Successive edits to a minibinder against a Dialister methyltransferase

The target was methylated-DNA--[protein]-cysteine S-methyltransferase from Dialister, possibly a single domain of it.

Target sequence: MKKSCVIQVPCGKLKITATGTHIIRCDWVDDIVVPPSTLLLKKAVYQINEYFNRERKIFELPLEMKGSAFEESVWNIIASIPYGKTVSYSEIARKIGNSNAVRAVGNACGHNPISIIVPCHRVTAKNNNGGYTGGIHLKYALWDVEQIKGKGR

Starting binder sequence: MELTEEEKQNLEFYLEYIGREIKKTERFLKVLRDPKSSPEEIEEERERFKNRVKWIIAFLREI

Predicted starting complex, target first:
Amino acid sequence: MKKSCVIQVPCGKLKITATGTHIIRCDWVDDIVVPPSTLLLKKAVYQINEYFNRERKIFELPLEMKGSAFEESVWNIIASIPYGKTVSYSEIARKIGNSNAVRAVGNACGHNPISIIVPCHRVTAKNNNGGYTGGIHLKYALWDVEQIKGKGR
Amino acid sequence: MELTEEEKQNLEFYLEYIGREIKKTERFLKVLRDPKSSPEEIEEERERFKNRVKWIIAFLREI
């Protein structure tokens, strides 16, 4: 059975959805705040609050991401990008063994089901800051937390 | 009496929670005690502490 909460963070609101055992979604929303009702949701909220308070760099939560094999391979690489670092779409394409898949990597980033915890905000284009689902202002807010400068900032 | 798996998981989370809060408070005290700390550093740590207190109170009320 799935449960959700909606929390306020400095740059917006997040809806976190979990099963009894795994976090499955984290989405930017404009919903009314709803407190976490399960221990797993409380753990996720605690860690997200620590992240925005610059007191956590690594999330320790059980995640379940469902997508195509290609999407899951991309998300797994994104999950390993260290806090404060960035990786380009083309570098991810190379790591998955298909240097020609840069546009498909970008699409997979946009389909990231678990924002922040799976850090697609750490992915850039080679020559620009890249996009972000929900708007570039959210990407820059997360970069400010992590002290990532980027281009033209 | 033997703890359920849920009770064991709760206790592990509480232990981690307490341990992390102690460490973060020690960092705040180090900044306050260091005469070289800037007003900006002290205010950052104060704001972090205020946020943590809000979250600790909310968490404890659910226990």

All structures and binding effects described here were predicted by computation, and none was measured in a laboratory.

The R20I edit was predicted to compromise affinity for the target severely. In the starting design, R20 on the binder's first helix formed a salt bridge with target E50, although it also lay near the like charge of target R56. The variant could not be placed on the target with confidence. Isoleucine is short and uncharged, so losing the pairing with E50 probably cost more than relief from R56 returned. The starting design remained the running best.

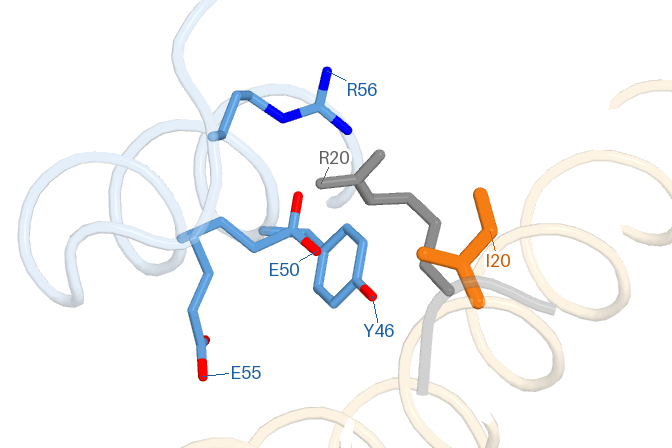
R20I overlaid on the earlier pose near target Y46, E50, E55 and R56, with the old side chain in gray, the new one in orange and target residues in blue. Here and below, any dashes link polar atoms that lie close in one sampled model; some don't hold up in repeat predictions, and the text doesn't count them.

In comparison to the running best, the binder carrying R27K showed a loss of predicted affinity. R27, further along the first helix, had formed a salt bridge with E55 in a target loop, and no reliable pose emerged with lysine. The charge was unchanged, which suggested that arginine's longer reach or broader charged group mattered in this design. R27 was retained.

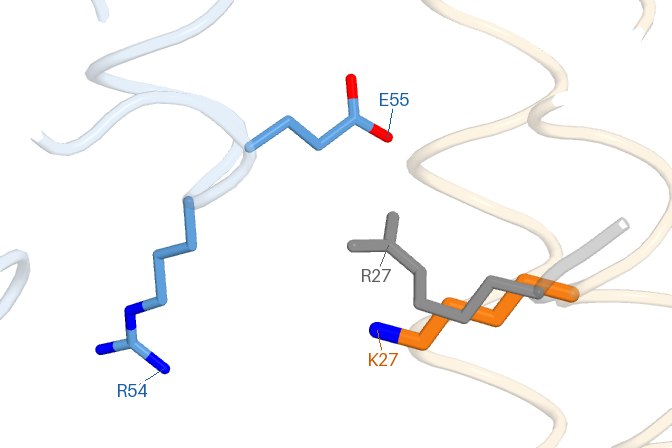
R27K beside target R54 and E55.

For Y17L, the computed consequence for complex formation was a gain. Leucine packed against target Y46 from the first helix, as tyrosine had. On the second helix, binder W55 and I56 came into contact with Y46, while W55 left target N53. The smaller hydrophobic side chain may have let both helices close around the target's aromatic ring. Y17L entered the running best.

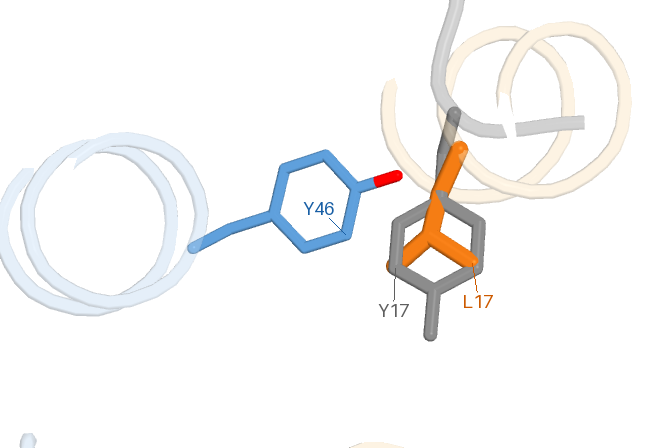
Y17L beside target Y46.

The F13V variant was predicted to bind far more loosely than the running best. On the first helix, F13 had rested against L39, K42 and K43 of a target helix, and its replacement left the binding pose uncertain. A phenyl ring can cover a leucine and the hydrocarbon stems of neighbouring lysines, a surface that valine was probably too small to span. The edit was discarded.

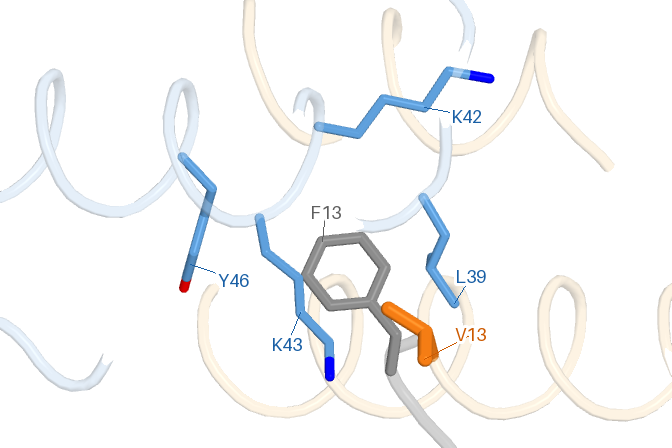
F13V with target L39, K42, K43 and Y46.

Engineered into the running best, R48I greatly loosened predicted binding. R48, on the binder's second helix, had made a backbone hydrogen bond with target N53 and packed against N53 and E55. No dependable complex was obtained with isoleucine. A short, branched, nonpolar side chain appeared poorly suited to this polar stretch, where the target's helix gives way to a loop. R48 stayed.

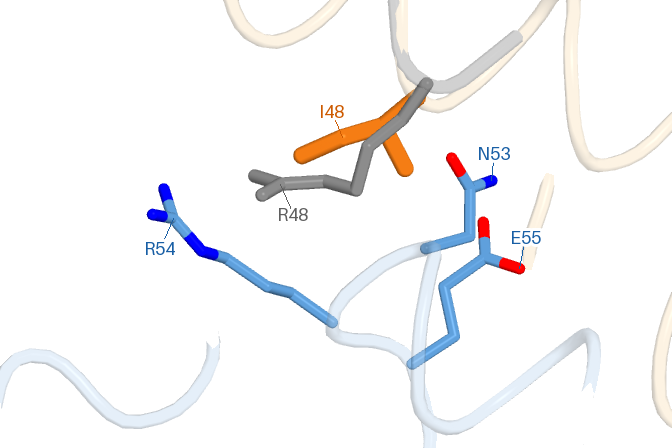
R48I overlaid on the earlier pose near target N53, R54 and E55.

The E44A edit was predicted to boost affinity. E44, on the second helix, had formed a salt bridge with target R54, whereas alanine made no lasting contact with the target. Elsewhere, binder F13 extended its packing to target Y46. The salt bridge was evidently dispensable, and a small shift in the pose may have helped, but the contacts at position 44 did not explain the gain. E44A was carried forward.

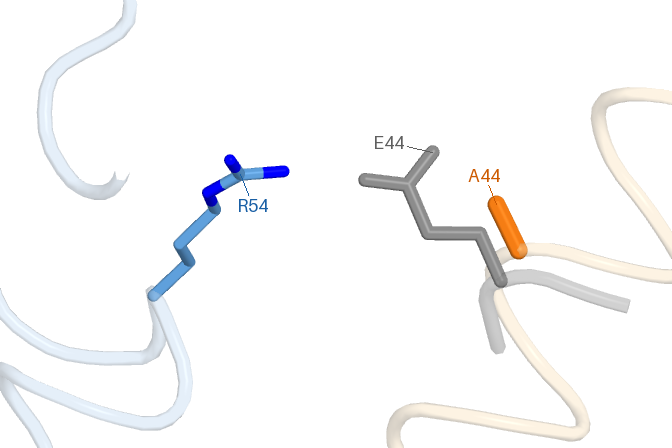
E44A beside target R54.

Relative to the running best, the binder carrying N10T and E62N showed a gain in predicted affinity. Position 10, on the first helix, only grazed target L39 before and after the edit. Position 62, at the end of the second helix, lay against target P35 as either glutamate or asparagine. These unchanged contacts offered no explanation, and neither edit could be credited separately. Both joined the running best.

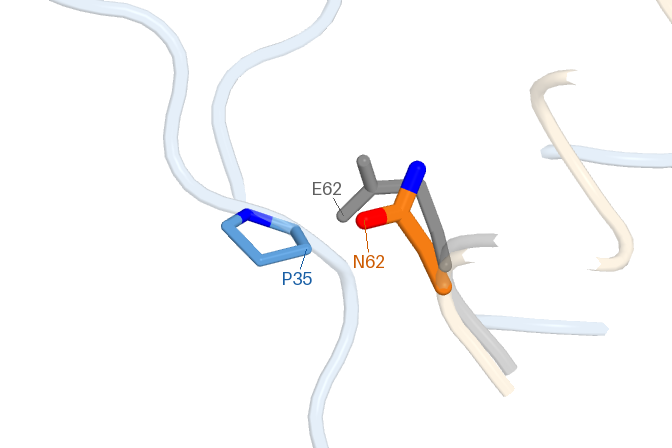
E62N beside target P35.

For R52G with F59Y, both on the second helix, the computed result was a large loss in complex formation. R52 had packed against target E55, and glycine made no persistent contact. F59 had covered target K42, V45 and Y46; tyrosine stayed on K42 and hydrogen-bonded to its backbone, but left V45 and Y46. Binder R27 and R48 gained salt bridges with target E55, while binder K24 lost its salt bridge there and its hydrogen bond to Y46, and R48 lost its backbone hydrogen bond with N53. Glycine may have destabilized the helix, or the added hydroxyl may have pulled the ring off its hydrophobic site. The effects could not be separated, and neither edit was kept.

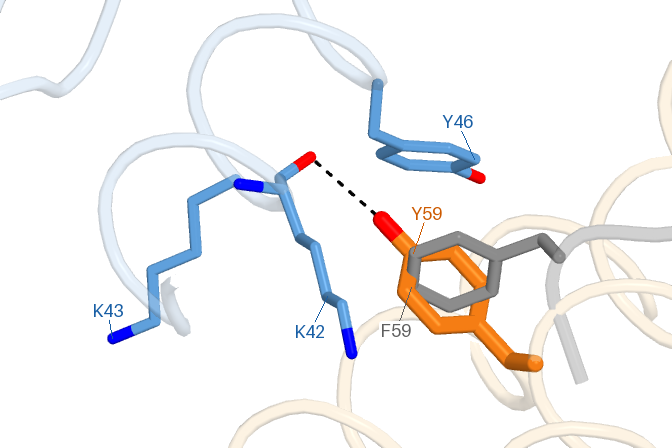
F59Y with target K42, K43 and Y46, the earlier binder being overlaid on the new pose.

The variant combining R20D and R48Y was expected to be a much looser binder than the running best. Aspartate at position 20 replaced the salt bridge to target E50 with a like-charge approach and lost the hydrogen bond to the backbone of target E55. Tyrosine at position 48 packed against target N53 and R54 and hydrogen-bonded to R54, but gave up arginine's backbone hydrogen bond with N53 and its packing on E55. Binder W55 gained a hydrogen bond to target N49 and moved off E50. Repulsion from E50 was a plausible cause, although R48Y may have contributed. Both edits were dropped.

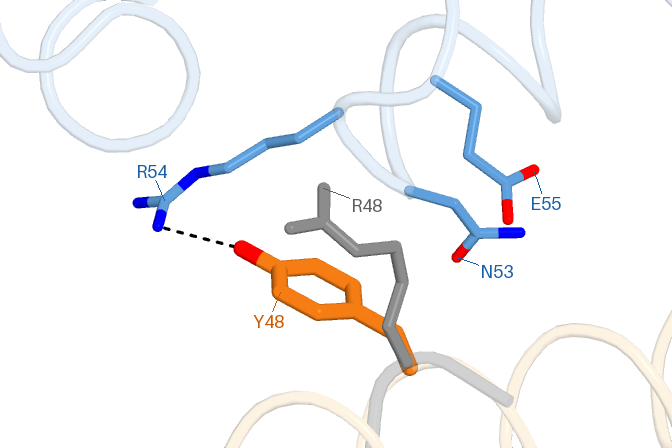
R48Y with target N53, R54 and E55.

Introduced together into the running best, E21R, K24R and N62L sharply loosened predicted binding. On the first helix, E21 and K24 had each hydrogen-bonded to target Y46, and K24 had also formed salt bridges with target E50 and E55. Binder N62 had rested on target P35. The variant had no trustworthy pose. Although E21R removed a negative charge near E50, the bulkier arginines may have disturbed the polar network around Y46. No single edit could be blamed, and none was retained.

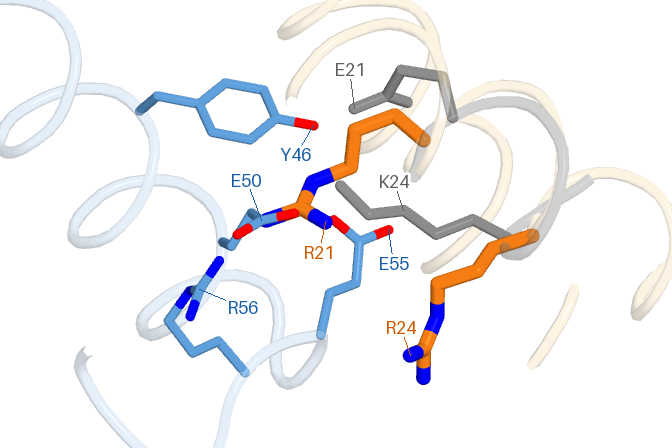
K24R and E21R overlaid on the earlier pose near target Y46, E50, E55 and R56.

The L17Q and R48E edits together were predicted to compromise affinity heavily. Binder L17 had packed against target Y46, and binder R48 had hydrogen-bonded with the target at N53 and R54 while lying against E55. The variant's placement was unresolved. Glutamine put a polar amide at a hydrophobic contact, and glutamate put a negative charge near E55, so either could have been responsible. The running best was unchanged.

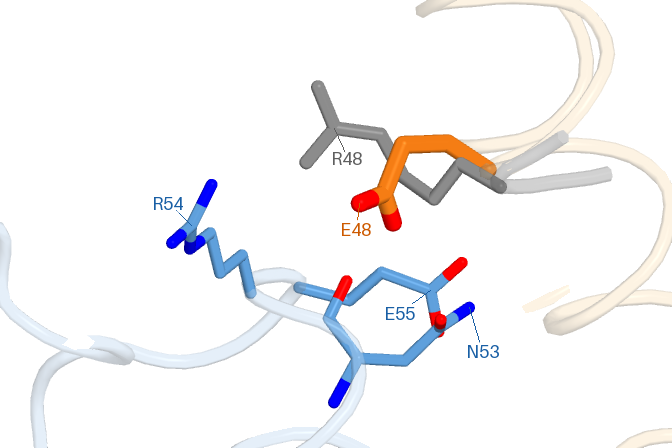
R48E overlaid on the earlier pose near target N53, R54 and E55.

In comparison to the running best, which now held several edits, a binder again carrying R20I showed a large loss of predicted affinity. This time a pose was obtained, in which isoleucine only brushed target Y46 and E50. The salt bridge to E50 and the hydrogen bond to the E55 backbone were gone. Binder R48 also lost contact with target R54 and E55, and a new hydrogen bond from binder N51 to target N53 did not compensate. This supported the inference that position 20 needed a long, positive side chain, and R20 was kept.

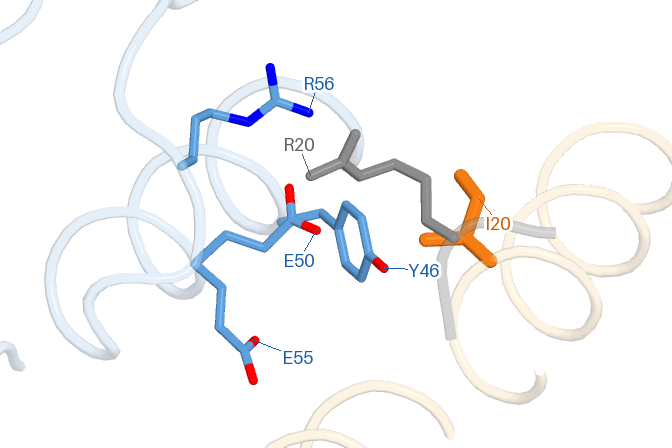
R20I with target Y46, E50, E55 and R56.

For L17I, W55F and I63L combined, the computed effect on complex formation was a gain. Isoleucine at position 17 maintained the packing against target Y46. On the second helix, F55 kept tryptophan's contacts with target Y46 and N49 but exchanged E50 for V45. The terminal L63 only skimmed target K42, against which isoleucine had packed. Binder R48 shifted from target R54 and E55 toward N53, binder N51 gained a hydrogen bond to N53, and binder N62 left target P35. The smaller, wholly nonpolar ring at position 55 may have fitted better beside V45, but its contribution was not isolated. All three edits entered the running best.

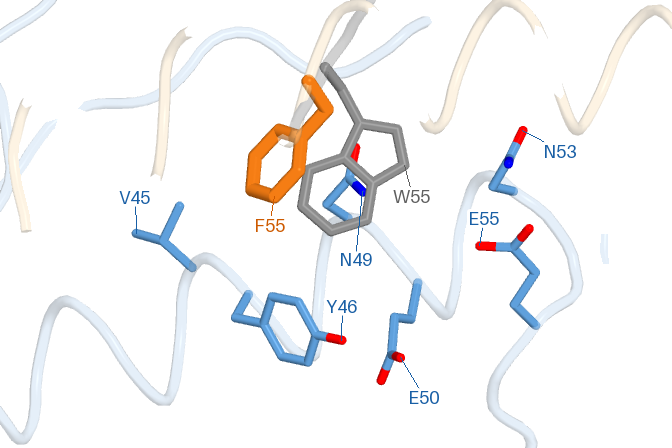
W55F with target V45, Y46, N49, E50, N53 and E55.

The variant with Y14I, I17L and K24R was predicted to be far looser than the running best. Binder position 14 made no sustained target contact in either form, and leucine at position 17 still packed against target Y46. R24 kept the salt bridges to target E50 and E55 but traded the hydrogen bond to Y46 for one to the E55 backbone. Binder R27, R48 and N51 gained contacts around target N53 and E55, while binder F13, F55 and F59 lost packing on target K42, V45 and Y46, respectively. The binder appeared to have shifted toward the loop at the expense of hydrophobic packing. The edits were discarded.

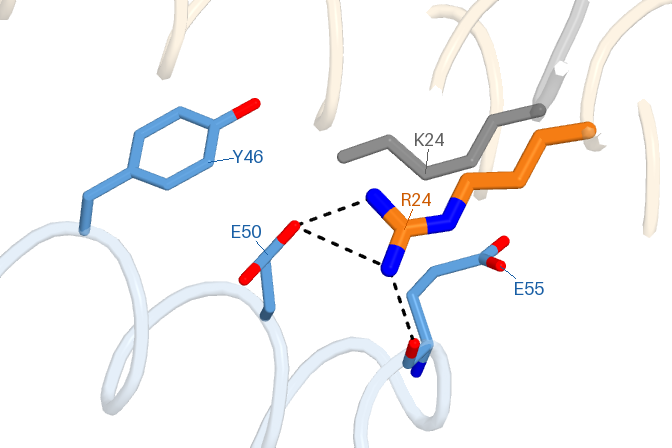
K24R with target Y46, E50 and E55.

Engineered alone into the running best, K24R greatly loosened predicted binding. Arginine preserved lysine's hydrogen bond to target Y46 and its salt bridges with E50 and E55. Binder R48 gained a salt bridge with target E55, and binder R52 reached target N49 and N53. These contacts did not explain the loss, though lysine's compact charged tip may have fitted the site better. K24R was thus sufficient for a large predicted penalty and may have contributed in the earlier combinations containing it. K24 was retained.

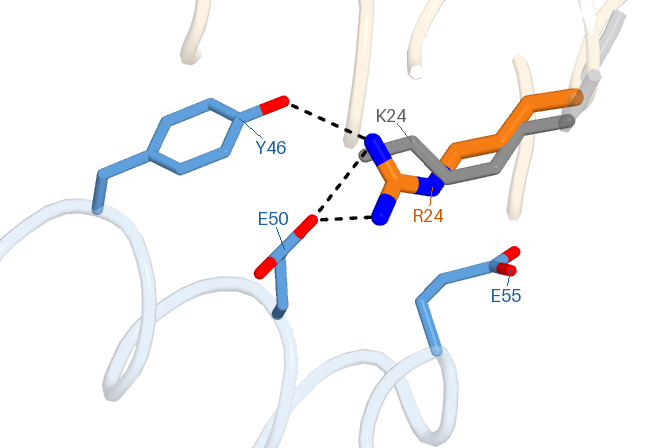
K24R on its own, with target Y46, E50 and E55.

The A44E edit, a return to the starting residue, was predicted to leave affinity about the same. Neither side chain made steady contact with the target, and the former salt bridge to target R54 did not return. Binder R48 gained a hydrogen bond to the backbone of target N53 and packing against E55. The earlier benefit of E44A therefore seemed to depend on the surrounding design. A44 remained in the running best.

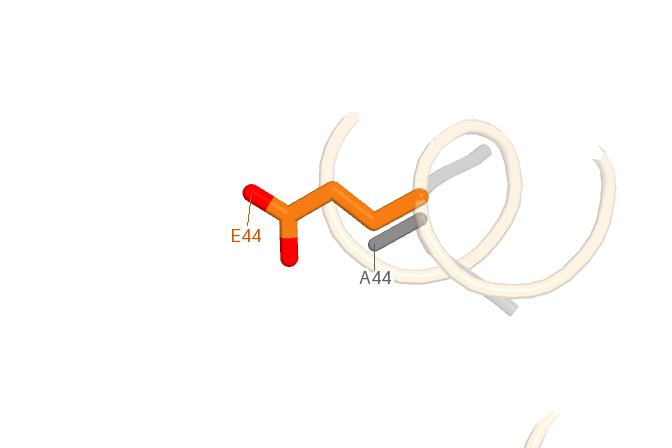
A44E, with no target residue close enough to be drawn.

Against the running best, the binder carrying F59H, N62H and L63F showed a large loss of predicted affinity. F59 had packed against target K42, V45 and Y46, whereas histidine only grazed V45. H62 lost the backbone hydrogen bond that N62 had made with target K42, and F63 lost leucine's marginal contact there. Binder R48 and R52 gained packing on target E55, but the end of the second helix had largely disengaged. The smaller, more polar ring at position 59 was a plausible cause, though it was not tested alone. None of the edits was kept.

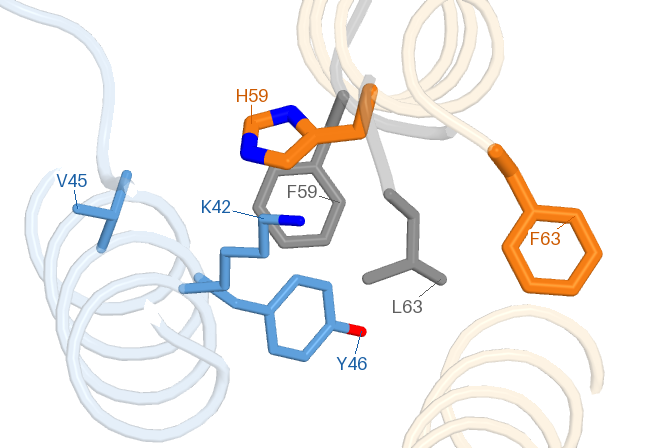
F59H and L63F with target K42, V45 and Y46.

The best design overall carried N10T, Y17I, E44A, W55F, E62N and I63L. It had a confidently modelled interface and was predicted to bind far better than the starting design.

Final binder sequence: MELTEEEKQTLEFYLEIIGREIKKTERFLKVLRDPKSSPEEIEAERERFKNRVKFIIAFLRNL

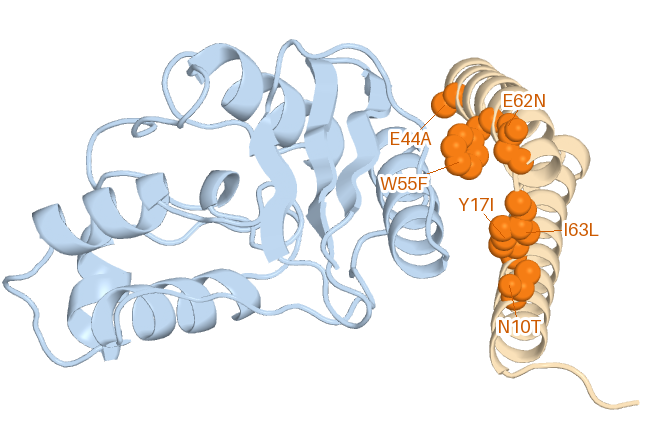
The final complex, with the target in pale blue, the binder in pale orange and the side chains that differ from the start as orange spheres.

The predictions favored a binder that surrounded target Y46 with hydrophobic side chains from both helices. Binder F13 supplied a large ring across target L39, K42, K43 and Y46, and position 17 did better with an aliphatic residue than with tyrosine. Binder F55, I56 and F59 completed the packing around target V45 and Y46, although the preference for phenylalanine at 55 and 59 rested on combined edits.

Beside this patch, the predictions favored positive charge facing target E50 and E55, specifically arginine at binder position 20 and lysine at 24, with R52 also pairing with E55. Binder E21 and K24 hydrogen-bonded to target Y46, and binder R48 and N51 engaged target N53. Arginine was preferred to lysine at position 27 in the starting design, though it made no steady contact in the final one, and position 44 ultimately tolerated alanine or glutamate. The predictions argued against shrinking F13, placing isoleucine at 20 or 48, and exchanging K24 for arginine. Less directly, they disfavored acidic residues at 20 or 48, glycine at 52, and polar groups at 17 or 59. Extra contacts with the target loop did not make up for lost packing on the target helix.